# Side-chain swaps in a nanobody against a diguanylate cyclase domain protein

The target, a diguanylate cyclase domain-containing protein from Gammaproteobacteria: AHDSLTGLPNRVTFNELLDQSIKLARRDQSKCAVLFIDLDRFKIINDSLGHAAGDLLLVETSRRLRACLAESDVVARFGGDEFVVILN

The starting nanobody: QVQLVETGGGLVQAGGSLRLSCAASGNIFSIILMGWFRQAPGKQRELVAAIAINGITVYADSVKGRFTISRDNTKGSVYLQMNSLKPEDTAVYYCAAVSATGITDFDDYWGRGTQVTVSS

Folding the sequences together gives this model.
């Protein structure tokens, strides 16, 4: 399942992908990392510009996060302004 | 680091049209979202329309089909074409921008506003 606003994996899909990344890292004797990301000032901006504008900001943020990561890396949105990344 | 200046407000008869312009200066390439907001006396400021750098737009329900937002990313300008104006559109119209100072760090900037008055 995916987040309807951004198209990113949701929490459920993220957990499945993380489990897979951990299993692969153990098999290959390598490591992966998980990053938790909150947007600075999102609540303030959302309150001043409204939810519709805030949604545009979230969509743009998801695009920017995806663009700075490798194809093997995972970015997901858990809700609100929370994003989580797996670096493989 | 971003300054916004609105122009194009004024007095117009109901049914008429008006075009607002907003010019951004400063670090205009950091802007990822621009929009128009309005505030009538005694009311809260509300979103009218916004446009993201990728061209996706949103509109308040009250203006859909009558107002059109557009953006010139090369000039850092945003425009609001207001058609079929009604007395209830009377308000001060503010230009706003969201600037990205990092991937997850944002600041908002606001113009001083321009008065739009629609007479019956």
């Amino acid at each position: 399942a995916h987040d309807s606003l951004t198209g990113l994996p949701n929490r459920v899909t993220f957990n499945e992908l993380l489990d897979q990344s951990i299993k692969l890292a153990r098999r290959d004797q390598s490591k992966c990392a998980v990053l938790f990301i909150d947007l600075d000032r999102f609540k303030i901006i959302n309150d001043s510009l409204g939810h519709a504008a805030g949604d545009l900001l979230l969509v743009e943020t998801s695009r920017r996060l995806r663009a700075c990561l490798a194809e093997s890396d995972v970015v997901a949105r858990f809700g609100g302004d929370e994003f989580v990344v797996i670096l493989n | 680091q971003v300054q916004l200046v609105e122009t194009g407000g004024g007095l117009v008869q109901a049914g008429g049209s008006l075009r607002l312009s907003c010019a951004a200066s400063g670090n205009i390439f950091s802007i990822i979202l621009m929009g128009w907001f309005r505030q009538a006396p005694g009311k809260q400021r509300e979103l009218v329309a916004a446009i993201a750098i990728n061209g996706i737009t949103v509109y308040a329900d009250s203006v859909k089909g009558r107002f059109t937002i557009s953006r010139d990313n090369t000039k850092g300008s945003v425009y609001l074409q207001m058609n079929s104006l009604k007395p209830e559109d009377t308000a001060v119209y503010y230009c706003a921008a969201v600037s990205a100072t990092g991937i997850t760090d944002f600041d908002d900037y606001w113009g001083r506003g321009t008065q739009v008055t629609v007479s019956s």

The site is largely helical. The target presents a hydrophobic surface that includes Leu39, Phe42, Ile45, Leu49, Ala52, Ala53, Leu56 and Leu57, with Asp40 and Arg41 in a loop on one side and Glu60, Arg63 and Arg64 further along a helix. The starting nanobody meets it with all three CDRs and with framework residues Phe37 and Trp110.

All structures and binding effects here are computed predictions, not measurements. Residues are numbered sequentially along each chain, not by an antibody scheme. Each mutant carries one swap in the nanobody and is compared with the parent, the best design up to that point.

## Ile53 to Pro

Ile53, in CDR2, only grazes the target's Glu60. With proline here, the predicted hold on the target is tighter. Pro53 packs against Glu60, while the nanobody's Ile32 loses its contact with that residue. The ring probably sits well against the glutamate's aliphatic stem, and may also stiffen the loop. This mutant becomes the parent.

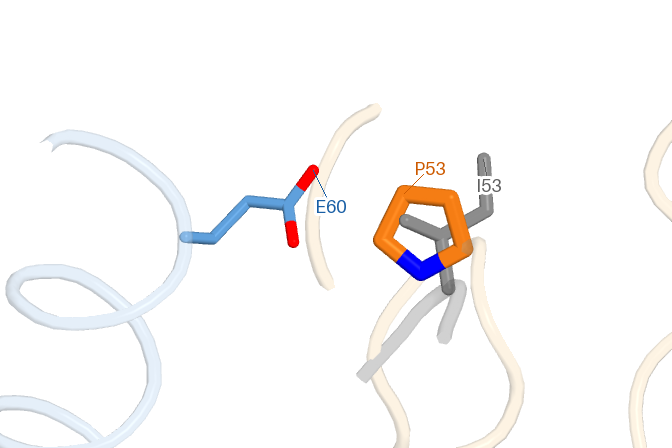
Ile53 to Pro beside target Glu60, with the old side chain in gray, the new one in orange and target residues in blue. Only one of the repeated predictions is pictured each time, with dashes for its possible hydrogen bonds; the description keeps to bonds found in a majority of the models.

## Leu33 to Glu

Leu33, in CDR1, rests on the target's Ala53 and Leu56. In the glutamate mutant, predicted recognition is far poorer than in the parent. The model cannot place the nanobody with confidence, so there are no new contacts to read. Putting a carboxylate against nonpolar side chains plausibly costs more than this particular parent can absorb. Leu33 stays.

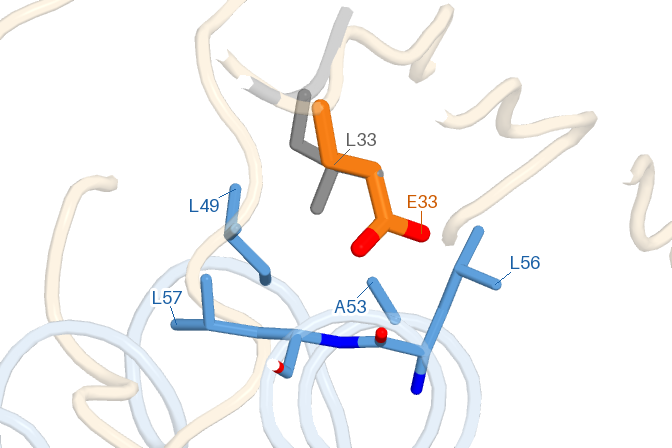
Leu33 to Glu, laid onto the parent's pose, with target Leu49, Ala53, Leu56 and Leu57.

## Ala50 to Arg

Ala50, in CDR2, makes only glancing contact with the same target pair, Ala53 and Leu56. Following a swap to arginine, the nanobody is expected to bind much less tightly. No reliable pose emerges. I suspect that a long, charged side chain finds neither room nor a partner where a methyl group faced the hydrophobic surface. The parent keeps alanine.

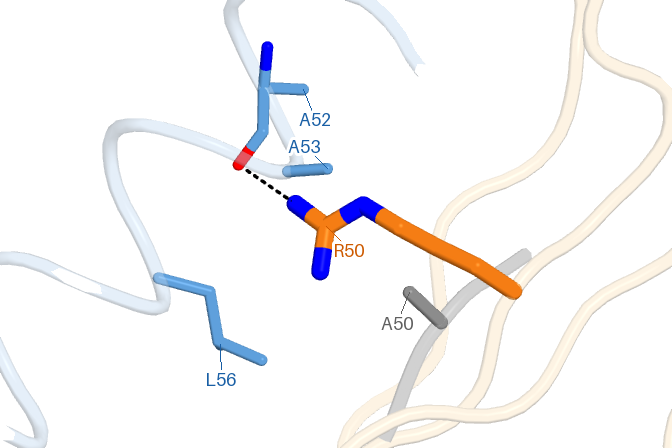
Ala50 to Arg near target Ala52, Ala53 and Leu56.

## Pro53 to Ser

Pro53 packs against the target's Glu60 in the parent. When serine is introduced, predicted binding weakens. Ser53 hardly reaches Glu60, much like the original isoleucine. Since both a larger nonpolar residue and a small polar one fare worse than proline, the ring's shape or its backbone restraint seems to be what counts. Proline stays.

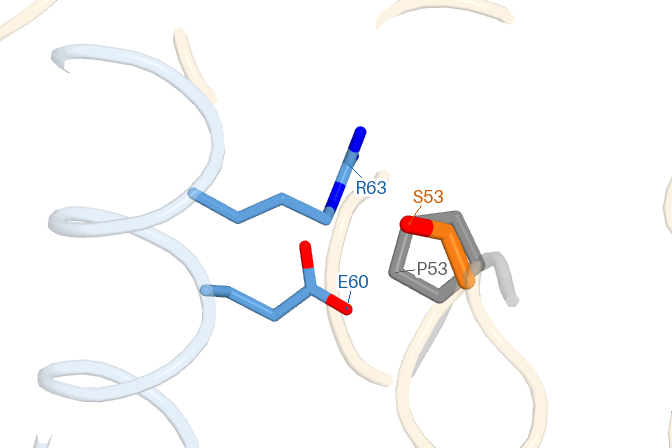
Pro53 to Ser with target Glu60 and Arg63.

## Asn54 to Thr

Asn54, the next residue in CDR2, brushes the target's Arg63. A threonine appears inconsequential for predicted binding. It does pack against Arg63, but touching a flexible, probably exposed arginine may be worth little. The swap is not carried forward.

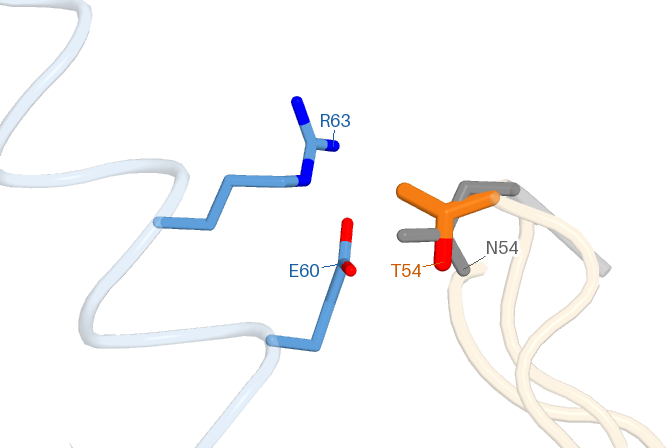
Asn54 to Thr with target Glu60 and Arg63.

## Asp107 to Gly

Asp107, in CDR3, forms a salt bridge with the target's Arg41. After a swap to glycine, the nanobody is predicted to bind more loosely. Gly107 makes no lasting contact, and the neighboring Asp108 also loses its hydrogen bond to target Ser48. The missing charge pair is the simplest explanation, though glycine may loosen the loop as well. Asp107 is retained.

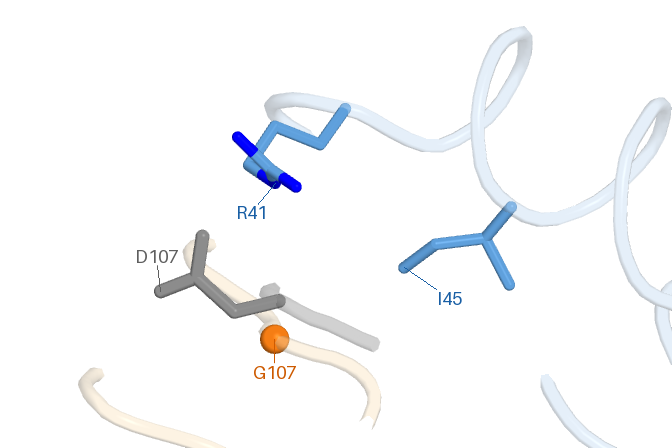
Asp107 to Gly with target Arg41 and Ile45.

## Phe106 to Glu

Phe106, in CDR3, lies among the target's Leu39, Ile45 and Leu57, and its backbone hydrogen-bonds to target Arg41. With glutamate in its place, the predicted hold is far looser. The mutant has no dependable pose. The likely reason is that the swap both removes hydrophobic packing and forces a charge into a greasy pocket. The parent is unchanged.

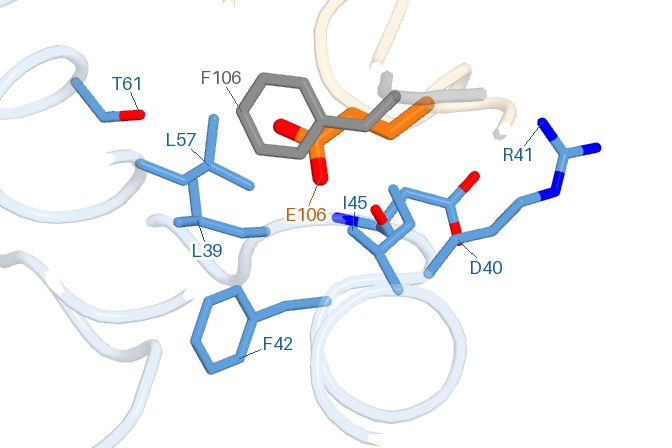
Phe106 to Glu, superposed on the parent's pose, with target residues including Leu39, Arg41, Ile45 and Leu57.

## Asp108 to Leu

In the parent, CDR3's Asp108 leans on the target's Ile45 and hydrogen-bonds to target Ser48. The leucine mutant shows improved recognition in the prediction. Leu108 packs on target Leu49, and the nanobody's Ile103 gains contact with target Arg64. Covering nonpolar surface here seems to be worth more than the hydrogen bond, so two adjacent aspartates can play quite different roles. This mutant is the new parent.

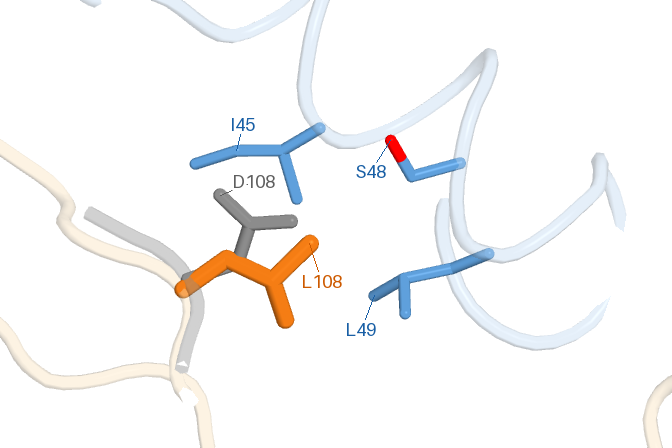
Asp108 to Leu with target Ile45, Ser48 and Leu49.

## Phe106 to Leu

Phe106 now contacts the target's Leu39, Ile45, Leu57 and Thr61. Following a swap to leucine, the nanobody is expected to bind more tightly. Leu106 keeps target Leu39 and Ile45 and picks up Phe42, though it does not reach Leu57 or Thr61 in this model. The nanobody's Leu108 also settles onto target Ile45. Taken with the glutamate result, this suggests a pocket that needs a hydrophobic occupant and fits a branched aliphatic one better than a flat ring. Leu106 is carried forward.

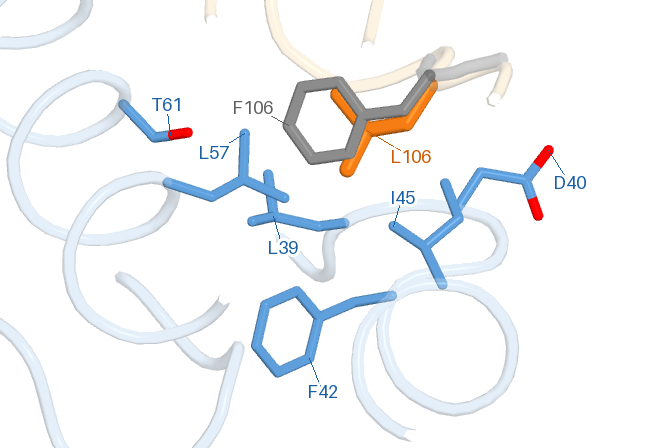
Phe106 to Leu among target Leu39, Phe42, Ile45, Leu57 and Thr61.

## Ile32 to Phe

Ile32, in CDR1, packs against the target's Leu57 and Arg64. When phenylalanine is introduced, modelled binding is weakened. The ring keeps both contacts and adds target Glu60 and Thr61, but the backbone hydrogen bond from the nanobody's Gly102 to target Arg64 disappears. The extra bulk may disturb the way CDR3 meets that arginine, at a cost the added packing does not repay. Ile32 stays.

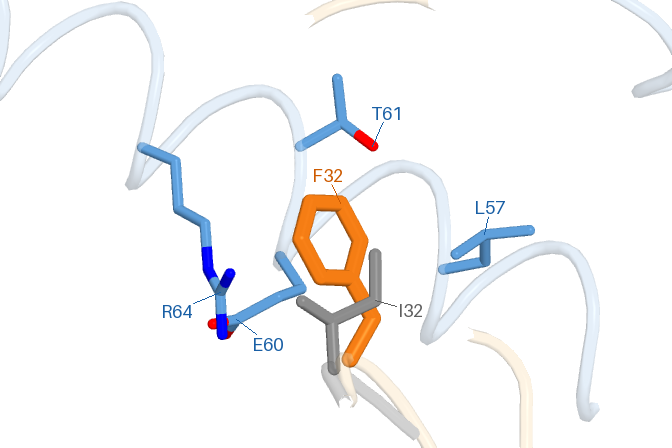
Ile32 to Phe with target Leu57, Glu60, Thr61 and Arg64.

## Ile51 to Val

Ile51, in CDR2, is only just within reach of the target's Leu56. Shortening it to valine appears to make no real difference to predicted binding. Val51 has the same marginal contact, so the lost carbon probably contributes little to the interface. The parent keeps isoleucine.

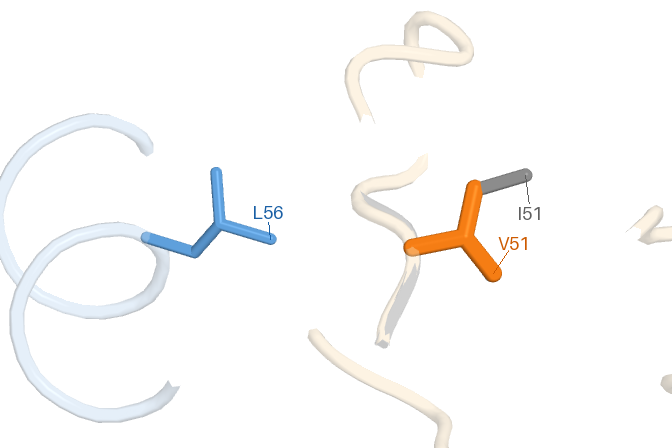
Ile51 to Val near target Leu56.

## Asn54 to Gln

Asn54 still sits at the fringe of the target's Arg63. After a swap to glutamine, the nanobody is predicted to bind about as before. The longer side chain both packs on Arg63 and hydrogen-bonds to it. A bond in an exposed spot may do little more than replace one to water. The swap is not kept.

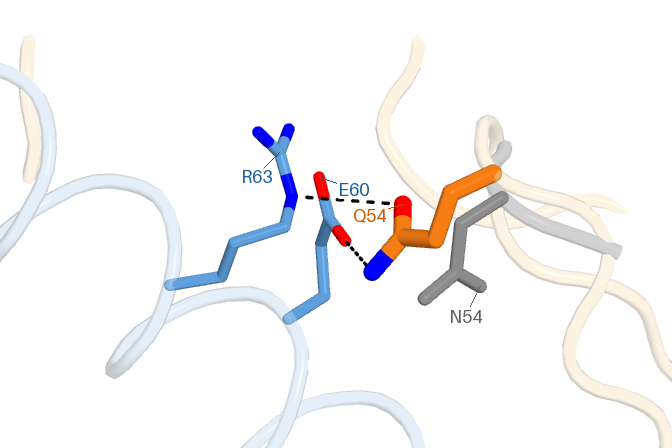
Asn54 to Gln beside target Glu60 and Arg63.

## Asn54 to Val

Here valine replaces Asn54, with its light touch on the target's Arg63. The predicted hold is neither tighter nor looser. Val54 packs on the arginine, as threonine and glutamine do. Polar and nonpolar side chains thus make the contact without clear benefit, which suggests a permissive position at the rim. Asparagine remains.

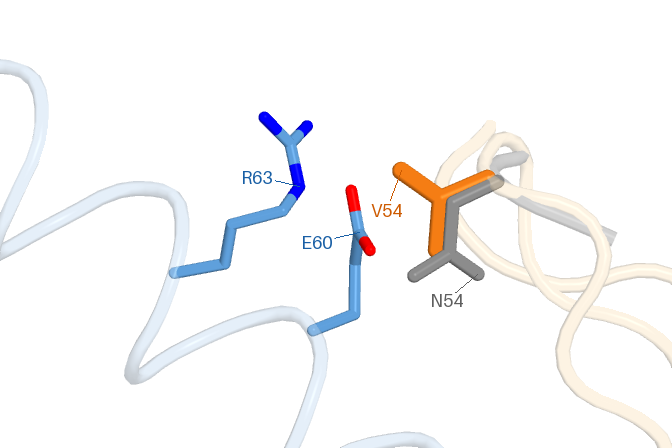
Asn54 to Val beside target Glu60 and Arg63.

## Ala52 to Leu

The nanobody's Ala52, in CDR2, packs on the target's Leu56. In the leucine mutant, computed recognition improves over the parent. Leu52 spans target Leu56 and Glu60, while the nanobody's Ile56 loses its packing on Leu56. The larger side chain probably fills space along the helix that alanine leaves open, taking over from Ile56. This mutant becomes the parent.

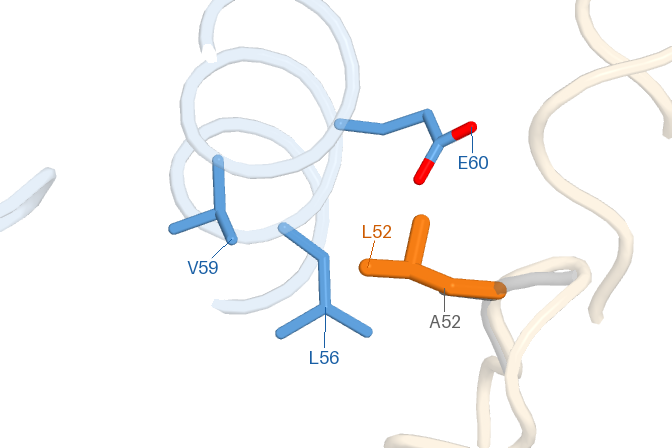
Ala52 to Leu with target Leu56, Val59 and Glu60.

## Ala100 to Ile

Ala100, in CDR3, skims the target's Arg64. Following a swap to isoleucine, the nanobody is expected to bind about as tightly as the parent. Ile100 packs on Arg64, but the nanobody's Ile103 lets go of target Leu65, and the gain and loss may simply cancel. Alanine stays.

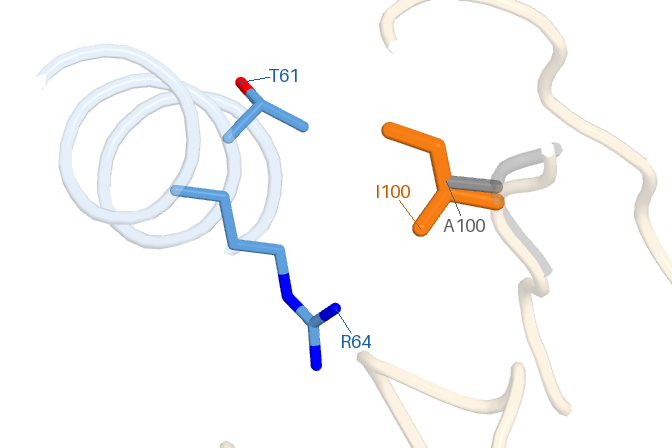
Ala100 to Ile with target Thr61 and Arg64.

## Leu33 to Glu in the current parent

Leu33 now packs only on the target's Leu56. When glutamate is introduced into this parent, predicted binding is essentially unchanged. Glu33 lies against target Ala53 and Leu57 and is modelled with a hydrogen bond to the Leu57 backbone. The nanobody's Leu47 gains contact with target Ala53, while its Leu106 loses target Phe42.

The same swap was very costly earlier. Since then the parent has acquired Leu52, Leu106 and Leu108, which may anchor it well enough to tolerate the charge, although no mutant shows which of them matters. A swap's effect evidently depends on its background. Leu33 is retained.

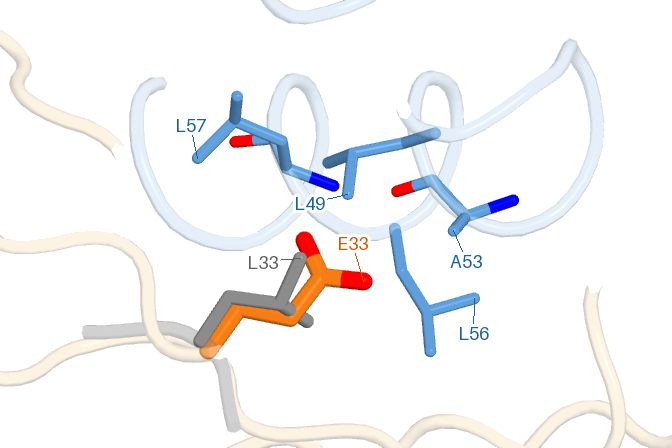
Leu33 to Glu in the current parent, with target Leu49, Ala53, Leu56 and Leu57.

## Val58 to Ser

Val58, in CDR2, packs on the target's Ala52 and Leu56. Serine appears neutral for predicted binding. It keeps the contact with target Leu56 and gives up the one with target Ala52, which I take to be peripheral. The parent keeps valine.

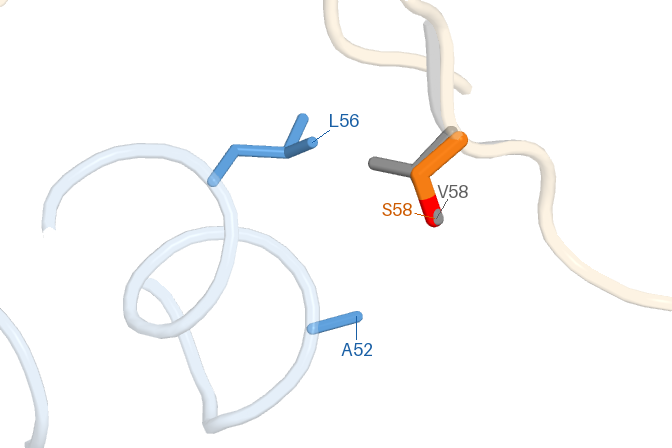
Val58 to Ser with target Ala52 and Leu56.

## Ile56 to Arg

The nanobody's Ile56, in CDR2, now has only a slight contact with the target's Leu56. After a swap to arginine, predicted binding stays much as before. Arg56 packs on target Leu56 and Val59, presumably through its aliphatic stem with the charge left in solvent. That would explain why arginine is tolerated here and not at position 50. The swap is not adopted.

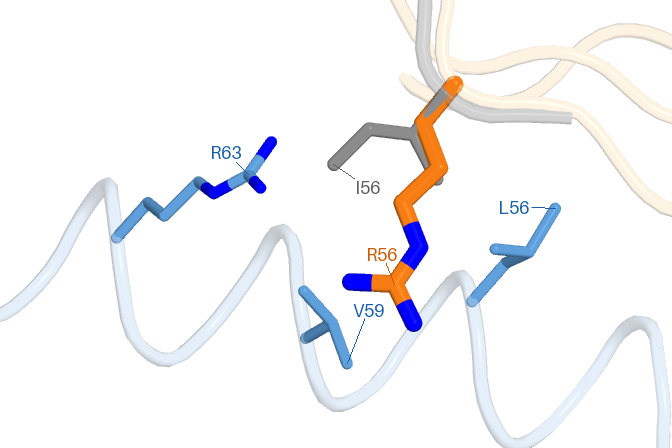
Ile56 to Arg with target Leu56, Val59 and Arg63.

## The resulting design

The best design carries Ala52 to Leu, Ile53 to Pro, Phe106 to Leu and Asp108 to Leu. It is predicted to bind far better than the starting nanobody, and its interface is modelled with confidence.

Its sequence: QVQLVETGGGLVQAGGSLRLSCAASGNIFSIILMGWFRQAPGKQRELVAAILPNGITVYADSVKGRFTISRDNTKGSVYLQMNSLKPEDTAVYYCAAVSATGITDLDLYWGRGTQVTVSS

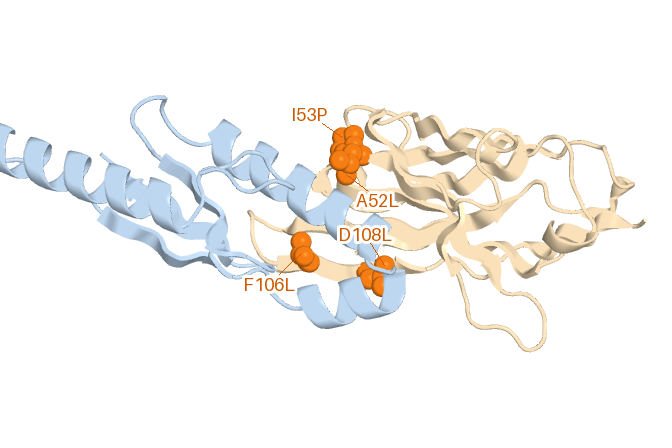
The final complex, with the target in pale blue, the nanobody in pale orange and the side chains that differ from the start as orange spheres.

## What this target wants from a binder

The predictions favor well-fitted aliphatic side chains across the hydrophobic surface. In CDR3, leucine at 106 sits among the target's Leu39, Phe42, Ile45 and Leu57 in the final model, and leucine at 108 covers target Ile45 and Leu49. The nanobody's Phe37 and Trp110 also rest on Leu49, though neither is varied here. In CDR2, leucine at 52 and proline at 53 are favored against target Leu56 and Glu60.

Among the polar contacts, the predictions favor keeping Asp107 opposite the target's Arg41. The final model also retains backbone hydrogen bonds from the nanobody's Gly102 to target Arg64 and from its Thr104 to target Asp40. Nanobody positions 51, 54, 56, 58 and 100 accept the swaps tried with no clear predicted gain or loss.

The predictions argue against glutamate at 106, arginine at 50, serine at 53 and an aromatic ring in place of Ile32. Leucine is the safer choice at 33, where glutamate is tolerated in one parent and very damaging in another. Extra contacts alone are a poor guide: the models favor those that fit the nonpolar surface without disturbing the rest of the interface.